Mutating a minibinder against an archaeal PIN domain-containing protein

Target sequence: MEKALYDTNVLIDAVKSGKTLNGYTTVLNIVEFPRALELGLTGITPSLEDYLLAIKISQAMVKKGTPVPAVDAIVAAVAMNRELTLITRDKHFEWIKEEFEELNLQSV

Starting binder sequence: MKFENPFTEEEFREVARAAREFLEEGQRDPDLSDEQKERYAREYEAFMRTAEADLRFSQRLERARQ

The two are predicted to dock like this:
Amino acid sequence: MEKALYDTNVLIDAVKSGKTLNGYTTVLNIVEFPRALELGLTGITPSLEDYLLAIKISQAMVKKGTPVPAVDAIVAAVAMNRELTLITRDKHFEWIKEEFEELNLQSV
Amino acid sequence: MKFENPFTEEEFREVARAAREFLEEGQRDPDLSDEQKERYAREYEAFMRTAEADLRFSQRLERARQ
């Protein structure tokens, strides 16, 4: 999955199980779990456009009544702006996808 | 590990301006409850902390290159 963006929980599982991953993660996920550096992924630093989209996502989720953490909104924005598939165990992203159908999401 | 597109101080200032504008819009929205307005403020603060951490990390990456 070369167009994959991996969320923190998936990175943790990969390191602990010795699995190999190919693709991307964000600097925000690395800050949460620094051992992700061991995986040899490409780290994305969110762009201005990612942050601007993340603000819109966060505001929409507050209005919906299902607010999500800022990091999740930013990670979703990174995935959407680059047409990456976000690989995650976190239900917050399912809530985001309900409002932003263009988010490509794969639950693991 | 390879890192792409480090976040700049100029970009941080644009994010901060945009985030503040959205916060203020939410505070003025008559359709939002007081509880929702408080959530807007909390998410704004969390968002700004995240963007600041990203800026600091990006500045360290830039110094390491030169």

Every structure and binding outcome described here is a computational prediction, not a measurement.

Round 1. E4V changes a residue in the binder's short strand, where the glutamate rests against target T42 and hydrogen-bonds through its backbone to target G43 and T45. With E4V, predicted affinity holds. The valine lies against target I44 and keeps the backbone-to-backbone bonds, which probably matter more here than the side chain. The starting sequence remains the working design.

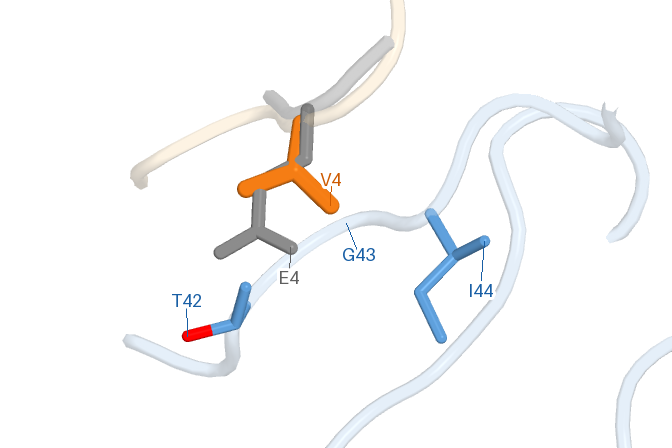
E4V beside target T42, G43 and I44, with the old side chain in gray, the new one in orange and target residues in blue. Only one of the repeated predictions is pictured each time, with dashes for its possible hydrogen bonds; the description keeps to bonds found in a majority of the models.

Round 2. D29Y replaces a loop aspartate that only grazes target K63. Carrying D29Y, the binder is predicted to be weaker than the working design. The tyrosine finds no stable partner, and although binder E25 gains a hydrogen bond to target Q59, binder Y40 loses contact with that residue. The aspartate may offer a useful charge near the lysine or help shape the loop. The mutation is dropped.

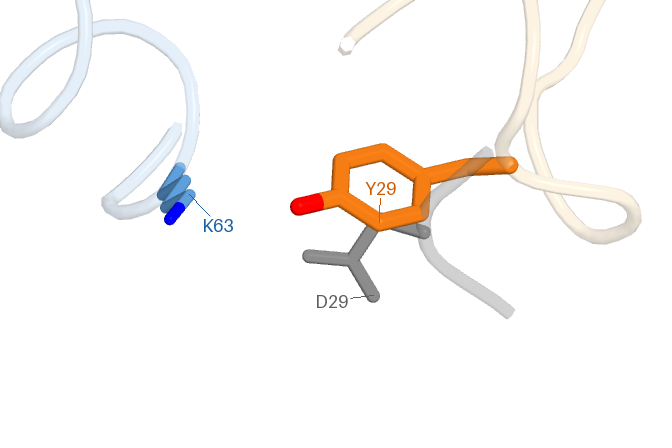
D29Y near target K63.

Round 3. K2Q/D54A alters a strand lysine whose backbone pairs with target G43, and a second-helix aspartate that touches and hydrogen-bonds to target Y51. The pair leaves modelled binding as it is. Q2 keeps the strand pairing, while A54 hardly reaches the target. Binder T50 and A51 now hydrogen-bond to target Y51, perhaps making up for the aspartate. Neither mutation is kept.

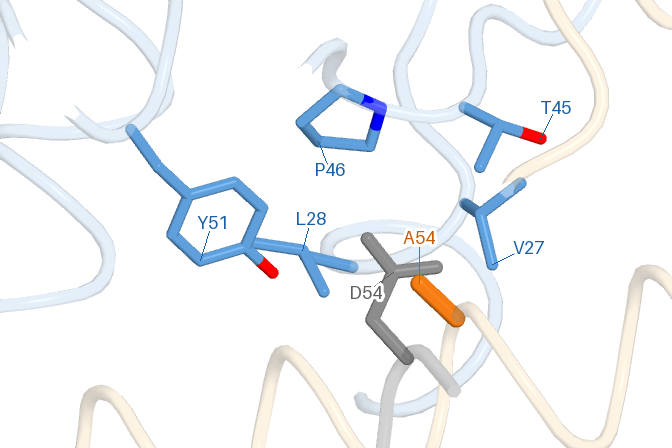
D54A among target V27, L28, T45, P46 and Y51.

Round 4. F7M changes a phenylalanine in the loop after the strand, where it leans on target Y51. As a result, computed affinity increases. Methionine keeps that contact, and farther away binder E25 hydrogen-bonds to target Q59 and binder Q36 to the backbone of target V62. A flexible nonpolar side chain may let the helices settle better than a rigid ring does. F7M enters the working design.

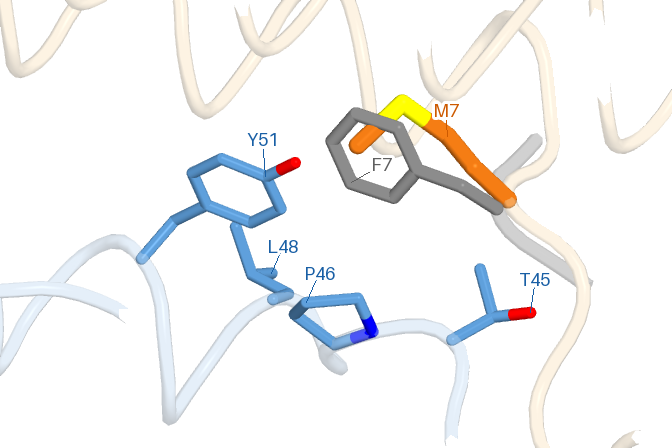
F7M with target T45, P46, L48 and Y51.

Round 5. D34G removes a second-helix side chain that has no lasting contact with the target. The resulting binder is expected to be no different in strength from the working design. Glycine makes no contact either, and any cost to the helix does not show in the outcome. D34 stays.

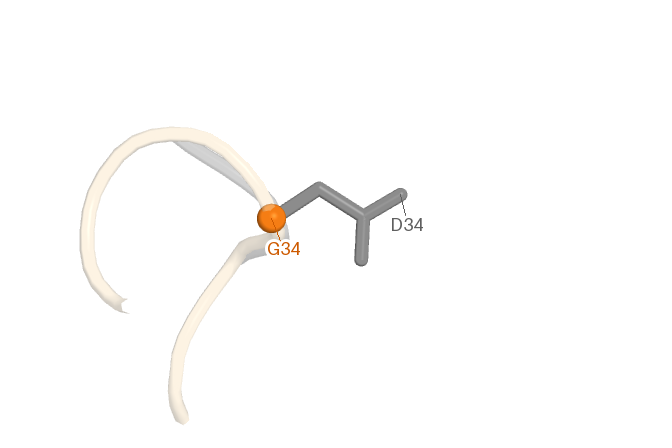
D34G, with no target residue close enough to be drawn.

Round 6. M1Y replaces the binder's first residue, which nestles against target I30, L37 and L41. This mutation weakens predicted binding. The tyrosine keeps those neighbors, spreads onto target G40, T42 and G43, and hydrogen-bonds to the backbone of target L41, so lost contacts are not the explanation. This aliphatic patch may simply accommodate a pliable methionine better than a polar ring. M1 is retained.

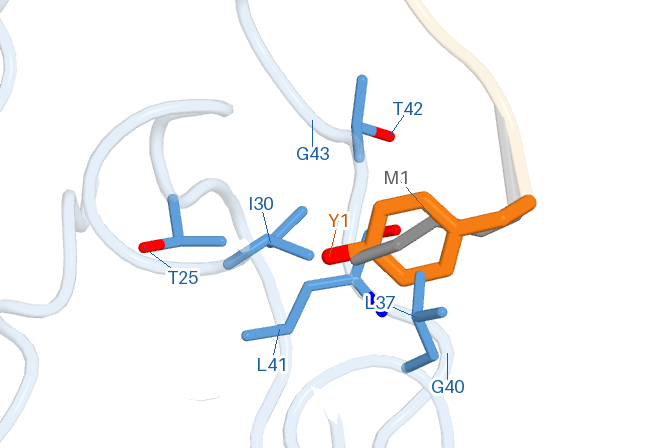
M1Y against target I30, L37, G40, L41, T42 and G43.

Round 7. R39Y swaps a second-helix arginine that lies against target P67. Affinity is predicted to stay about level. The tyrosine touches target V62 as well as P67 and hydrogen-bonds to the backbone of target V68. These additions bring no clear gain, which suggests that the arginine's charge is dispensable and that a ring serves no better. The working design is unchanged.

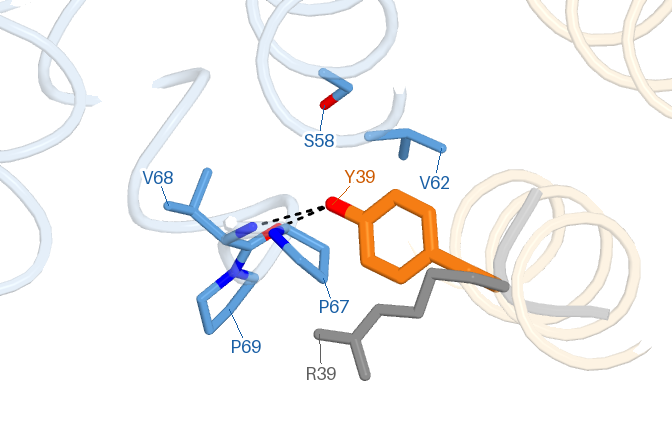
R39Y near target V62, P67, V68 and P69.

Round 8. F47L shrinks a second-helix residue seated among target A54, I55, S58, A70 and I74. With leucine here, the binder is likely weaker than the working design, according to the prediction. L47 reaches only target Y51 and I55, and the hydrogen bonds from binder E25 and Q36 disappear. The largely nonpolar pocket seems to need the breadth of the phenyl ring. F47 stays.

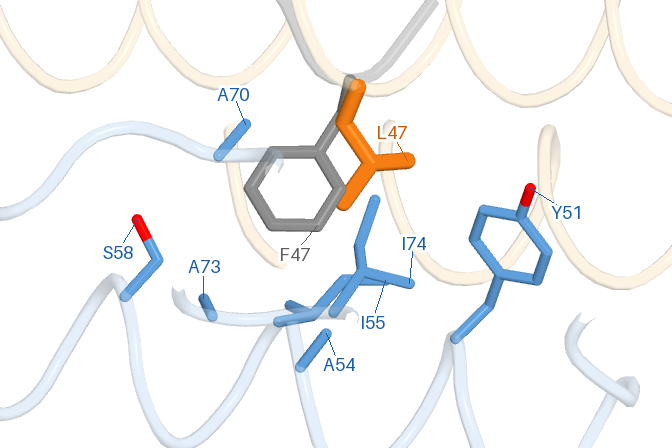
F47L amid target Y51, A54, I55, S58, A70 and I74.

Round 9. V15A trims a first-helix valine that touches target Y51. The mutation sharply weakens modelled binding. Alanine still touches the tyrosine, so the contacts alone do not account for so large a loss. The valine's branches may fill space between the target and the binder's own core, leaving a gap when removed. V15A is discarded.

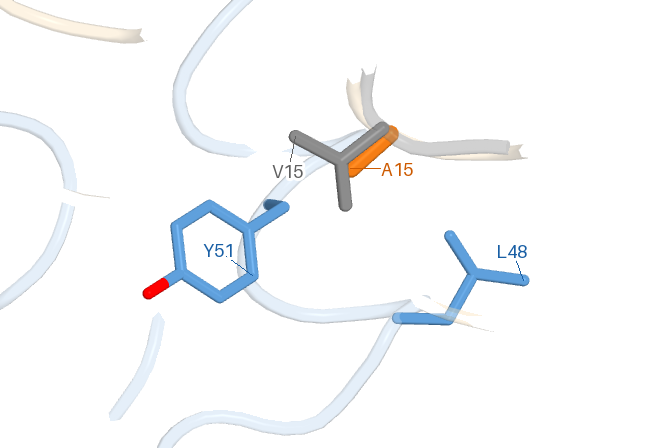
V15A beside target L48 and Y51.

Round 10. A51Q/D54V changes two second-helix residues facing target Y51: the alanine brushes it and the aspartate hydrogen-bonds to it. Together, they cause a steep fall in predicted affinity. Q51 takes over hydrogen bonding to the tyrosine, V54 meets target V27 and L28, and binder E25 loses its bond to target Q59. Losing the aspartate was tolerated in round 3, so crowding by glutamine or valine is plausible, though neither can be singled out. Both are dropped.

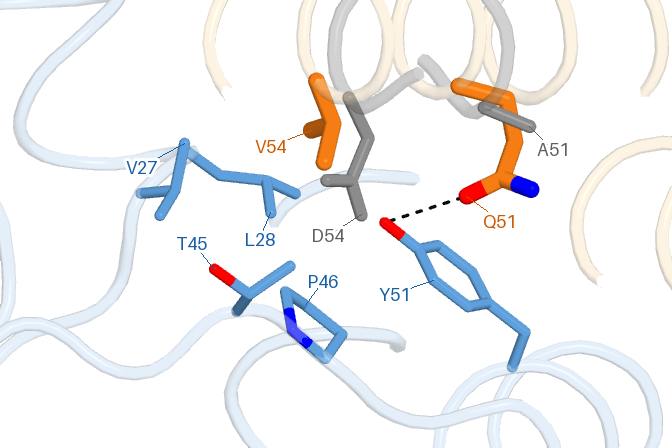
A51Q/D54V with target V27, L28, T45, P46 and Y51.

Round 11. D29A puts a small side chain in place of the loop aspartate at the edge of target K63. This binder is computed to be weaker than the working design. Alanine has no steady partner, and a new salt bridge between binder E25 and target K63 does not compensate. Since small and large replacements both lose ground, bulk alone is an unlikely cause. D29 is kept.

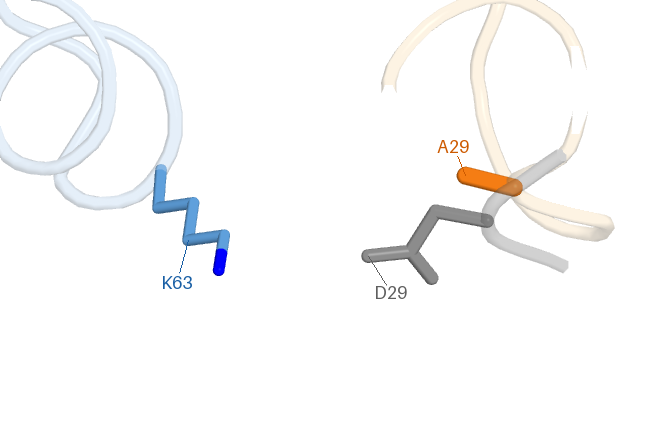
D29A near target K63.

Round 12. D29L tries a branched, nonpolar residue in place of the same aspartate, which just reaches target K63. The change greatly weakens predicted binding. Leucine makes no lasting contact, and binder Q36 loses both its packing and its hydrogen bond with target V62. All three replacements fit the idea that the aspartate's charge or its influence on the loop supports the nearby interface. D29L is set aside.

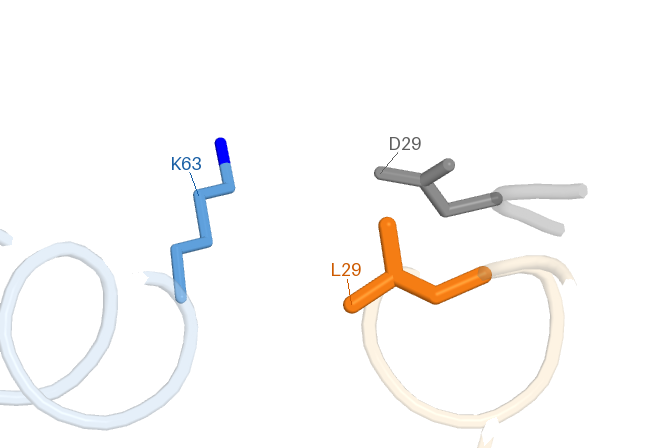
D29L near target K63.

Round 13. P6A replaces a proline just past the binder's strand that skims target T45. As a result of P6A, modelled affinity rises. Alanine is just as marginal a contact, but neighboring binder N5 gains a hydrogen bond to the backbone of target T45. Removing the proline ring probably frees the loop to lie along the target. P6A joins F7M in the working design.

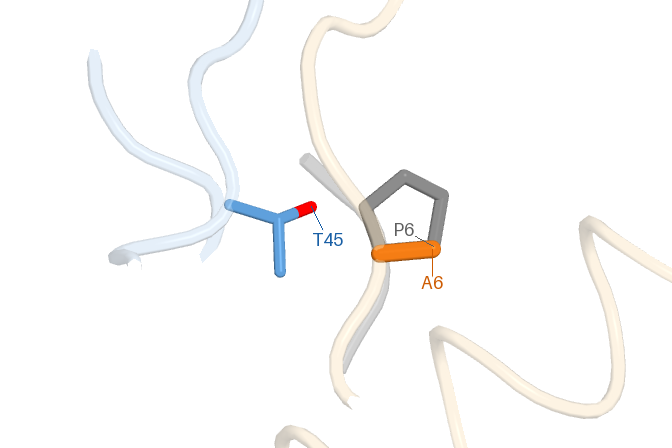
P6A next to target T45.

Round 14. A53T enlarges a second-helix alanine that has no stable contact with the target. Carrying it, the binder is predicted to be stronger than the working design. The threonine reaches target V31, and the backbones of binder T50 and A51 hydrogen-bond to target Y51. Threonine's methyl group likely suits the nonpolar valine and extends the packed surface along the helix. A53T is carried forward.

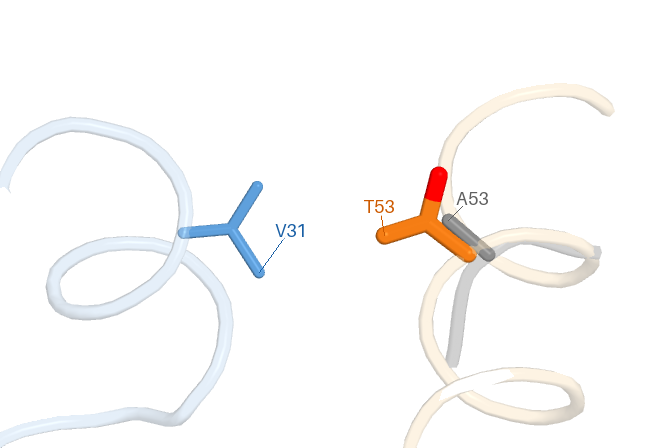
A53T beside target V31.

Round 15. R39D/T50S changes two second-helix residues. The arginine touches target P67 and bonds to the backbone of target V68, while the threonine contacts target L28, Y51 and I74. The pair strengthens computed binding. D39 rests on target V62 and P67 without the V68 bond, and S50 gives up target I74 but keeps L28 and Y51, including its backbone bond to the tyrosine. Binder E43 now meets target P69, and binder T53 meets target L28. Shorter side chains may let the helix sit closer, but neither mutation can be credited alone. Both enter the working design.

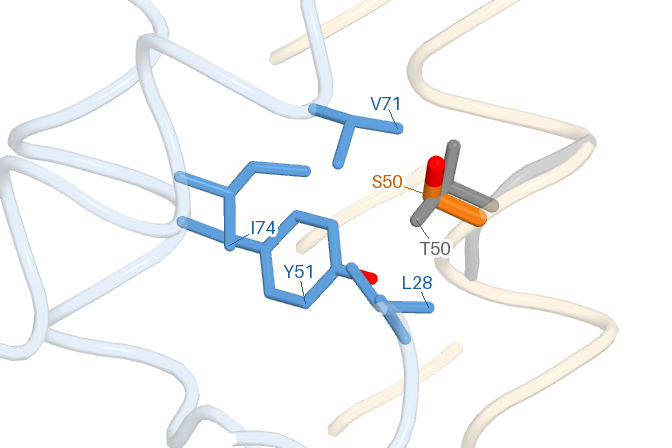
T50S among target L28, Y51, V71 and I74.

Round 16. M7H replaces the loop methionine lying against target Y51. With M7H, predicted affinity decreases. Histidine still touches the tyrosine and adds a hydrogen bond to the backbone of target P46, yet this does not pay off. Phenylalanine and histidine both trail methionine, suggesting that the site prefers a flexible nonpolar chain to a ring. M7 stays.

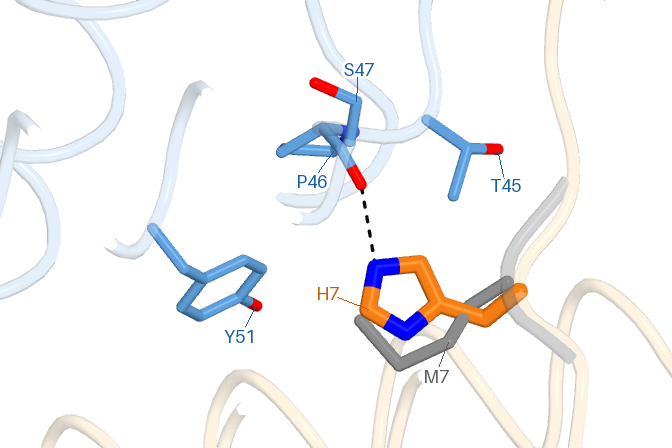
M7H with target T45, P46, S47 and Y51.

Round 17. P30S/E43N changes a loop proline with no steady target contact and a second-helix glutamate that touches target P69 and bonds to the backbone of target A70. In the model, this binder is about as strong as the working design. S30 stays clear of the target, while N43 hydrogen-bonds to target S58 and the backbone of target V68. One set of polar contacts seems to stand in for another. Neither mutation is adopted.

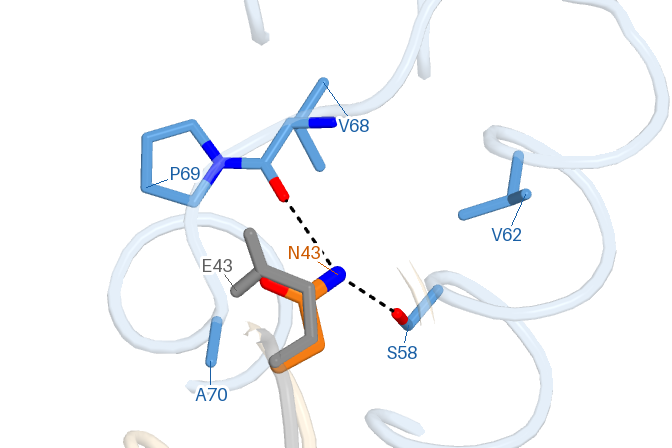
E43N near target S58, V62, V68, P69 and A70.

Round 18. K2N replaces the strand lysine whose main chain pairs with target G43. The mutation leaves predicted binding essentially unchanged. Asparagine preserves the pairing, as glutamine did in round 3, so this position appears to contribute mainly through its backbone. K2 is retained.

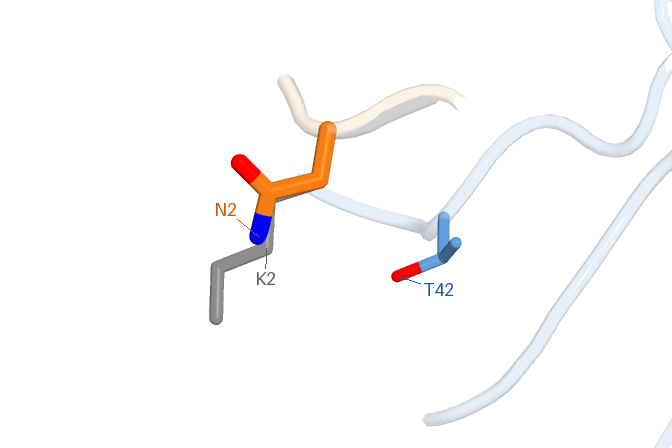
K2N beside target T42.

Round 19. D34G again removes the second-helix aspartate that lacks a steady target partner, this time in the updated working design. Computed affinity holds. The glycine also stays out of contact, consistent with a position outside the interface. The mutation is not kept.

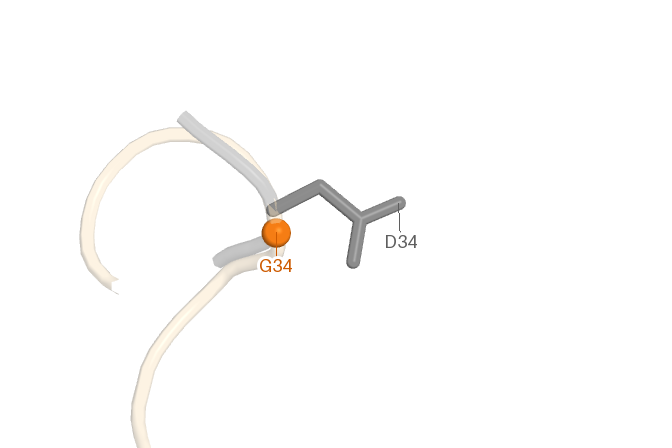
D34G, with no target residue near enough to appear.

The best design overall is the working design from round 15, carrying P6A/F7M/R39D/T50S/A53T. It is predicted to bind far better than the starting sequence, and its interface is modelled with confidence.

Final binder sequence: MKFENAMTEEEFREVARAAREFLEEGQRDPDLSDEQKEDYAREYEAFMRSAETDLRFSQRLERARQ

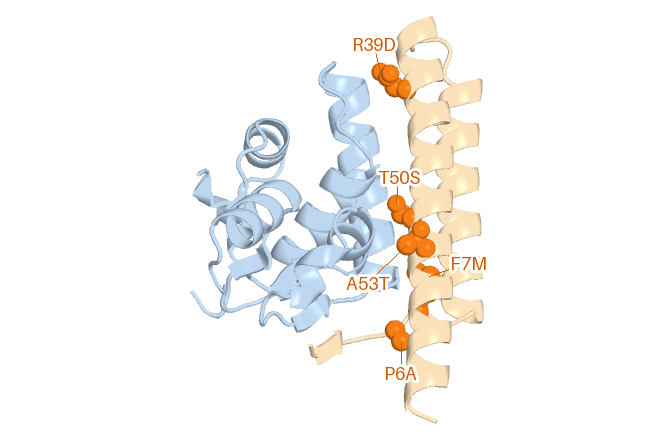
The final complex, with the target in pale blue, the binder in pale orange and the side chains that differ from the start as orange spheres.

For this target, the predictions favor a binder that surrounds target Y51 with well-fitted side chains: flexible methionine at binder position 7, valine at 15, and a hydrogen bond from D54 or the nearby helix backbone. They favor phenylalanine at 47 for the pocket lined by target A54, I55, S58, A70 and I74, methionine at 1 for target I30, L37 and L41, and threonine at 53 for target L28 and V31. The short D39 and S50 are favored as a pair.

The strand pairs with target G43 and T45 through its backbone, so binder positions 2 and 4 tolerate the substitutions tried, and the following loop does better with alanine than proline at 6. Binder F22, E25 and Q36, never mutated here, complete the modelled interface along target I55, Q59, V62 and K63, and the adjoining loop does best with aspartate at 29.

The predictions argue against shrinking binder V15 or F47, placing rings at 1 or 7, combining glutamine at 51 with valine at 54, and replacing D29 with a hydrophobic residue. An extra contact or hydrogen bond does not by itself mean stronger predicted binding.